Scientist: The target is a polymerase nucleotidyl transferase domain-containing protein: MDQKLNTEKVTSELINYIVEKIVREIQPEKIVLFGSYARGDFSQDSDLDMFIIKDSKESSRMMRRKVDGLLWGRRFPMDIIVRKPAEVEWNFRARNPFYPYHIFKDGKVLYEKE

The starting minibinder is: GAEELQRLLREFLNSPRFQDLFSRIAASGNEERLDAVIDYADYMVREFGRGEGSEEQFEREARELEEFMEDVLARQ

In silico complex, binder last:
């Protein structure tokens, strides 16, 4: 059981720990914090919103389940989105307003593979 | 207030226009296009369902989502 996840308090240290765990286990291309935590206007009831870019042979839905499973035992709500680089590129080209504004313009890149 | 945003959100998601656009995208069979719409709609539900943001922001984002959905259908 991951005791660091057994808390209701979302701190910068916890976020860094979560990012390090996902990087170690999933080896994503990028992790972006978005939503109220990225903007700095979160409350105790706010979801910790993370967008993860991972190039994988597995479906994006299966990868999301893997990430959610890595974070089992957490006592704070999260919104986890996992998408492949090709999906992200298409959404930018198609001008999906969620992608340029709420993930990338307002979001904070927490990790990017070299 | 939070109650007003929650009502606006329900009215938007249940509106005939949104429902028509959503169902036509879903019927296309392109899961990635549907996921794109769901990504934004779910974000709106979380933000405005909690009463965060303003009515002006909600109206702007709802219009932008519908325009995106129209563009998705026009490219099929």
């Amino acid at each position: 059981m991951d005791q660091k996840l057994n808390t209701e308090k979302v701190t910068s240290e916890l976020i860094n720990y979560i990012v390090e765990k996902i990087v170690r286990e999933i080896q994503p291309e990028k992790i972006v914090l978005f939503g109220s935590y990225a903007r700095g206007d979160f409350s105790q009831d706010s979801d910790l919103d993370m967008f993860i870019i991972k190039d994988s042979k597995e479906s994006s839905r299966m990868m999301r389940r893997k990430v959610d499973g890595l974070l089992w035992g957490r006592r704070f709500p999260m919104d986890i989105i996992v998408r492949k680089p090709a999906e992200v590129e298409w959404n930018f080209r198609a001008r999906n307003p969620f992608y340029p504004y709420h993930i990338f313009k307002d979001g904070k890149v927490l990790y990017e593979k070299e | 207030g939070a109650e007003e945003l929650q009502r606006l959100l329900r009215e938007f998601l249940n509106s005939p226009r949104f429902q028509d656009l959503f169902s036509r995208i879903a019927a296309s069979g392109n899961e990635e296009r549907l996921d794109a719409v769901i990504d934004y709609a779910d974000y709106m539900v979380r933000e405005f369902g909690r009463g965060e943001g303003s009515e002006e922001q909600f109206e702007r984002e709802a219009r932008e989502l519908e325009e995106f959905m129209e563009d998705v259908l026009a490219r099929q």

Colleague: All structures and binding effects here are computed predictions, not measurements.

Scientist: The first step is R75M, where the binder's arginine grazes target A94. Is the variant predicted to bind more strongly than the start, or more weakly?

Colleague: More strongly, so it becomes the incumbent. Methionine rests against A94, and probably suits that nonpolar side chain better than a charged group does.

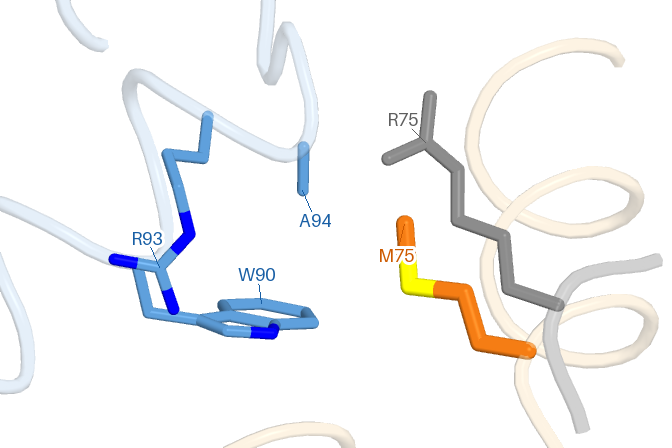
R75M, with the old side chain gray, the new one orange, and target W90, R93 and A94 blue. In every panel, a dashed line is a polar contact in that particular model; a bond that most other predictions lack is treated as absent in the text.

Scientist: Binder R50 forms a salt bridge with target D47 and hydrogen-bonds to D45's backbone, while binder E61 hydrogen-bonds to target H102. Good or bad for predicted binding: R50Y with E61Q?

Colleague: Bad; the incumbent stays. Tyrosine only skims both aspartates, and glutamine touches H102 without the hydrogen bond. Either loss could be responsible.

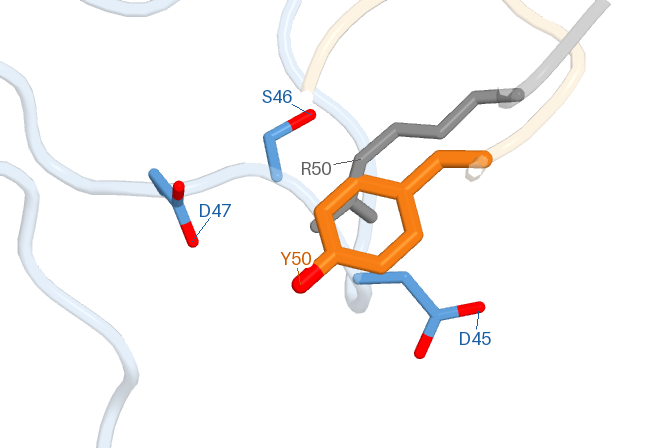
R50Y beside target D45, S46 and D47.

Scientist: Binder Y43 lies against target F98 and H102. What happens to modelled binding with Y43N?

Colleague: It weakens, so tyrosine stays. The variant can't be placed reliably, but asparagine is probably too small to cover those rings.

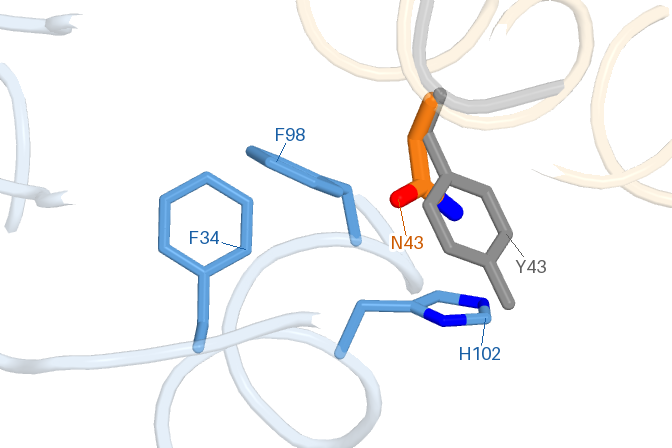
Y43N beside target F34, F98 and H102.

Scientist: Binder D39 pairs with target R83 and hydrogen-bonds to Y99; binder F68 sits against target A94 through P97. Is D39Y with F68S predicted stronger or weaker than the incumbent?

Colleague: Far weaker, and both are dropped. There's no dependable structure. Removing a charge partner or a broad nonpolar surface could each hurt, and this step doesn't separate them.

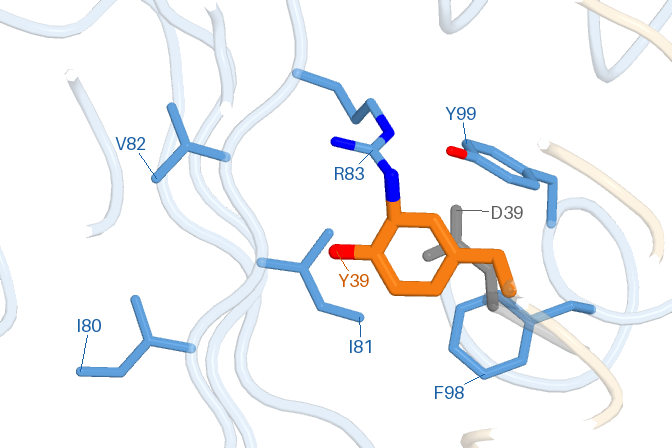
D39Y beside target I81, R83, F98 and Y99.

Scientist: E61S alone replaces the binder glutamate bonded to target H102. Is that good or bad for predicted binding?

Colleague: Bad, so glutamate remains. The new contacts are uncertain, though serine may be too short to reach the histidine.

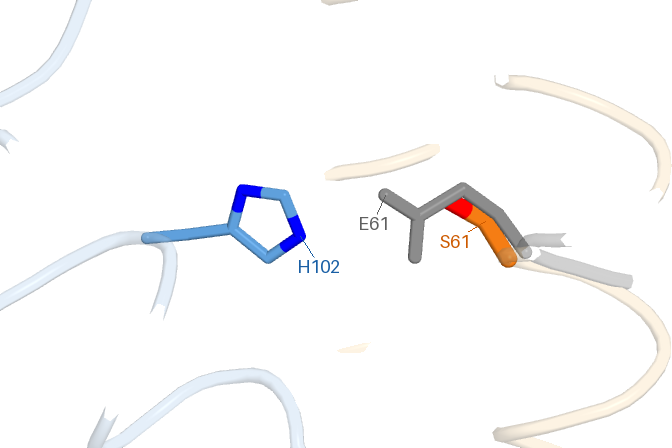
E61S beside target H102.

Scientist: Binder R33 leans on target W90, and binder R50 holds target D45 and D47. What happens to computed binding with R33I plus R50Y?

Colleague: It gets much weaker, and neither is kept. No trustworthy placement emerges. R50Y now appears in two losing pairs, which makes it suspect without isolating it.

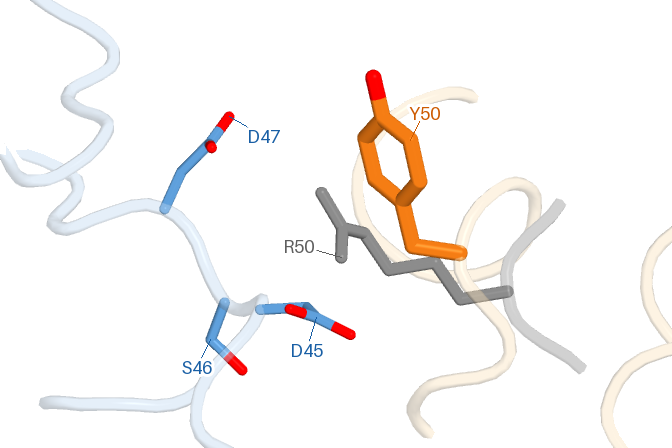
R50Y with target D45, S46 and D47.

Scientist: R33F changes that same neighbour of target W90, and R46K replaces a binder arginine salt-bridged to target D79. Together, do they make a stronger or weaker predicted binder?

Colleague: A weaker one; both arginines stay. The geometry is unresolved. Lysine keeps the charge but has fewer hydrogen-bond donors, which might matter, as might the phenylalanine.

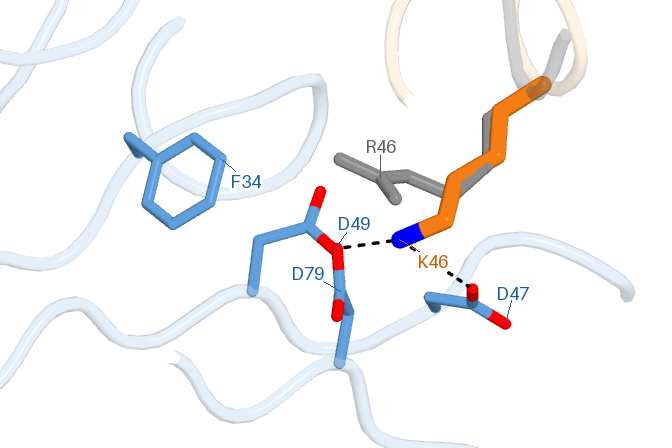
R46K beside target F34, D47, D49 and D79.

Scientist: E52, in a binder loop, makes a salt bridge with target R39. Good or bad for modelled binding: E52R?

Colleague: Good, and it joins the incumbent. The contacts don't explain why: arginine merely brushes target S46, the bridge is gone, and binder D39 loses its hydrogen bond to target Y99. A positive charge may suit the nearby acidic target loop.

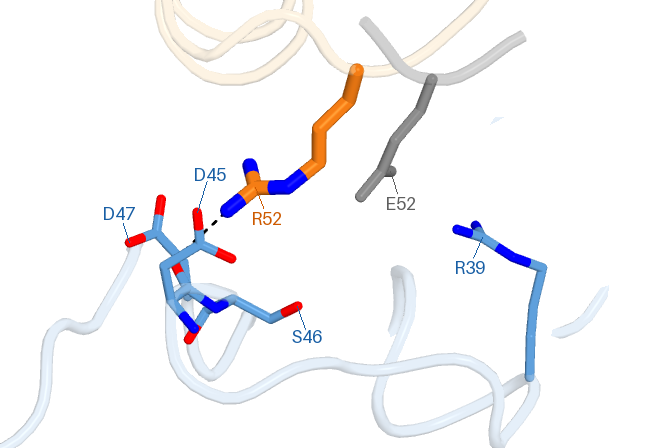
E52R beside target R39, D45, S46 and D47.

Scientist: Binder A36, on helix 3, scarcely reaches target W90, N91 and N96. What does A36D do to predicted binding?

Colleague: It improves it, and the swap is kept. Aspartate forms a salt bridge with target R83 and a hydrogen bond with N91, apparently using polar partners that a methyl group cannot. Binder D39 also gains a bridge to target R64.

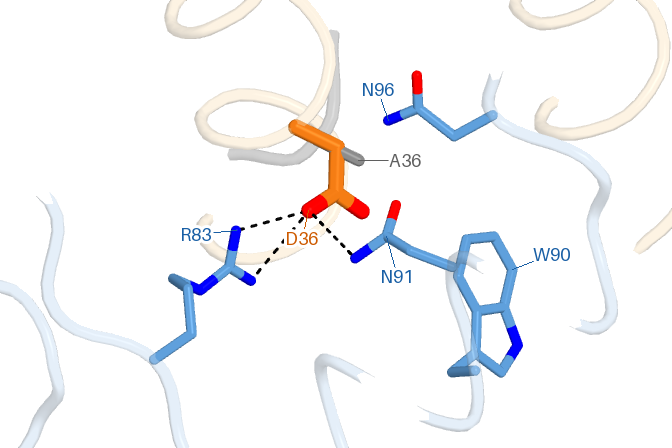
A36D beside target R83, W90, N91 and N96.

Scientist: Binder E47 pairs with target R39 but also sits near the target's negative D49. Is E47F expected to bind more strongly or more weakly than the incumbent?

Colleague: More strongly, so it carries forward. Phenylalanine settles against target H102, and binder R52 gains a hydrogen bond to target D41's backbone. Ring packing and reduced repulsion plausibly outweigh the lost salt bridge.

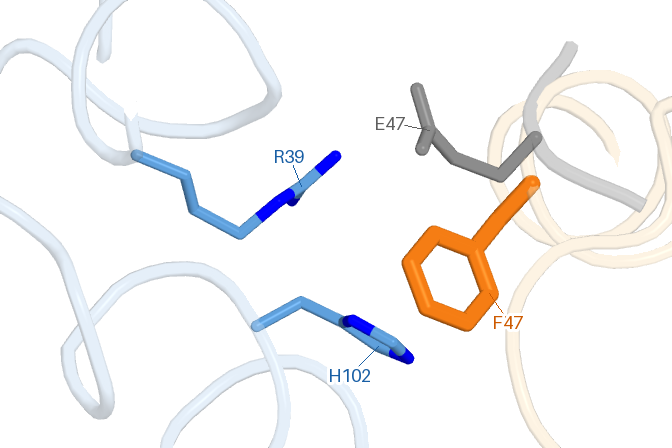
E47F beside target R39 and H102.

Scientist: Binder V72 rests on target W90. Is V72I good or bad for computed binding?

Colleague: Neither, so valine stays. Isoleucine makes only glancing contact with W90, and its extra carbon seems to add nothing useful.

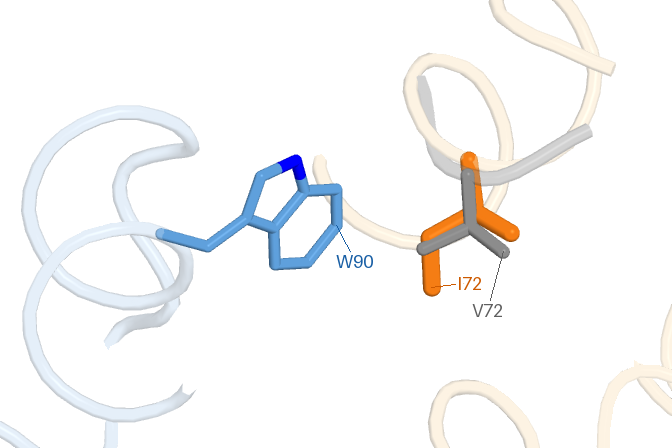
V72I beside target W90.

Scientist: Binder D35 lies against target R61 and forms a salt bridge with it. What happens to predicted binding if we go with D35W?

Colleague: It's roughly unchanged, and the incumbent stands. Tryptophan still contacts R61, so a broad ring against arginine may make up for the missing charge pair.

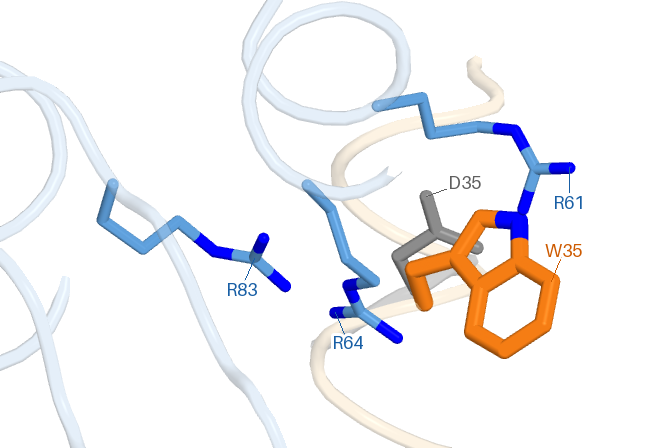
D35W beside target R61, R64 and R83.

Scientist: Binder Y43 now touches target F34, F98 and H102 and hydrogen-bonds to R39. Stronger or weaker in the predictions: Y43E?

Colleague: Far weaker, so it's rejected. Its contacts can't be assigned with confidence, but a carboxylate probably fits poorly among those rings. Together with Y43N, this suggests the site needs aromatic bulk.

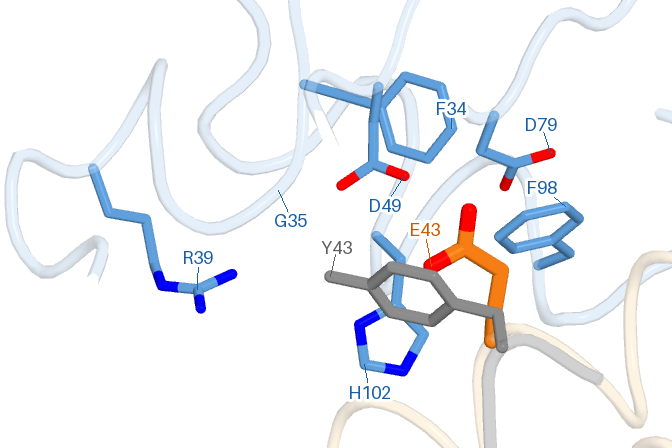
Y43E laid onto the earlier design's pose, with target F34, R39, F98 and H102.

Scientist: Binder E61 sits against target Y101 and H102, still hydrogen-bonding to the latter. Good or bad for modelled binding: E61V?

Colleague: Very bad; glutamate stays. Valine hardly reaches H102, and contacts shift elsewhere: binder E31 loses its bridge to target R61, while binder R50 gains one to target D47. Serine also fares worse, as does glutamine in its pair, so glutamate's reach and charge may both matter.

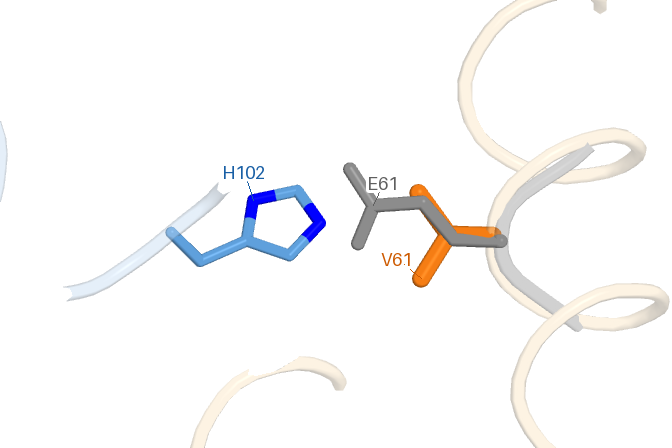
E61V beside target H102, with the old binder laid onto the new pose.

Scientist: On helix 4, binder L65 just grazes target P97, and binder D71 grazes target A94. What happens to predicted binding with L65F plus D71T?

Colleague: It improves, and both are kept. Phenylalanine still only brushes P97, while threonine nestles against A94 and binder F68 gains contact with target R95. An uncharged neighbour may suit A94 better, but neither swap can take the credit alone.

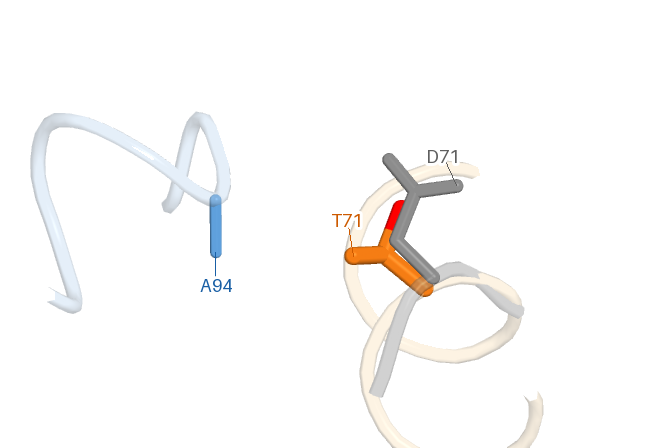
D71T beside target A94.

Scientist: Binder R52 now makes a salt bridge and a backbone hydrogen bond with target D41, close to the target's positive R39. Is R52K predicted stronger or weaker than the incumbent?

Colleague: Neither; it comes out about equal, so arginine remains. Lysine stays near R39 and keeps the bridge without the hydrogen bond, suggesting that charge matters more than shape here.

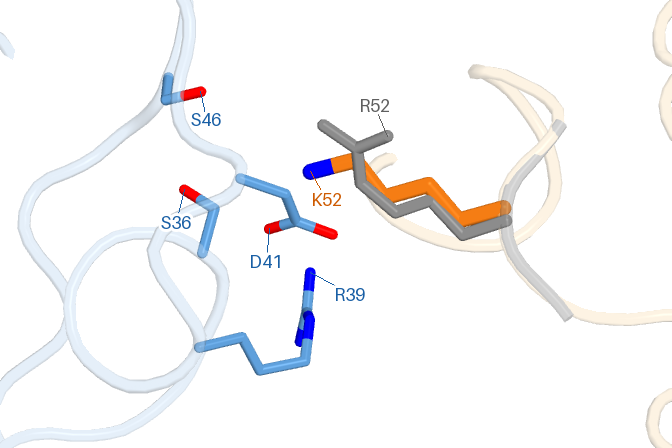
R52K beside target S36, R39, D41 and S46.

Scientist: Which design is best overall?

Colleague: The one carrying A36D, E47F, E52R, L65F, D71T and R75M. It has a confidently modelled interface and is predicted to bind far better than the start: GAEELQRLLREFLNSPRFQDLFSRIAASGNEERLDDVIDYADYMVRFFGRGRGSEEQFEREAREFEEFMETVLAMQ

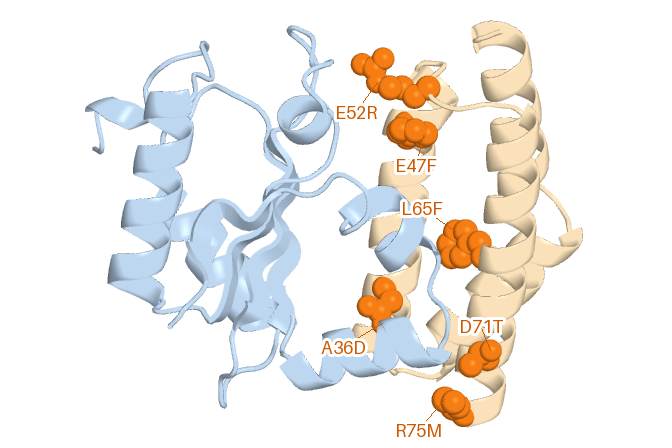
The final complex, with the target pale blue, the binder pale orange, and side chains that differ from the start as orange spheres.

Scientist: So what does this target want from a binder?

Colleague: The predictions favor two helices that bring rings to its aromatic patches and opposite charges to its charged ones. On binder helix 3, that means aromatics at 43 and 47 near target H102, with Y43 also covering target F34 and F98. Binder aspartates at 36 and 39 meet target R83 and R64, while binder R46 faces target D47, D49 and D79. Binder loop position 52 favors a positive residue near target D41.

On helix 4, they favor glutamate at 61 for target H102, phenylalanine at 68 along target A94 to P97, and uncharged residues at 71, 72 and 75 around target W90 and A94. The case for binder positions 39, 46, 68 and 71 is less certain, resting on contacts and paired swaps.

They disfavor smaller polar replacements for binder Y43 and short side chains at 61, and every paired swap removing binder R33, D39, R46, R50 or F68 fares worse. A salt bridge alone is no reason to keep a residue, though: replacing the binder's bridging glutamates at 47 and 52, both near target acids, improves predicted binding.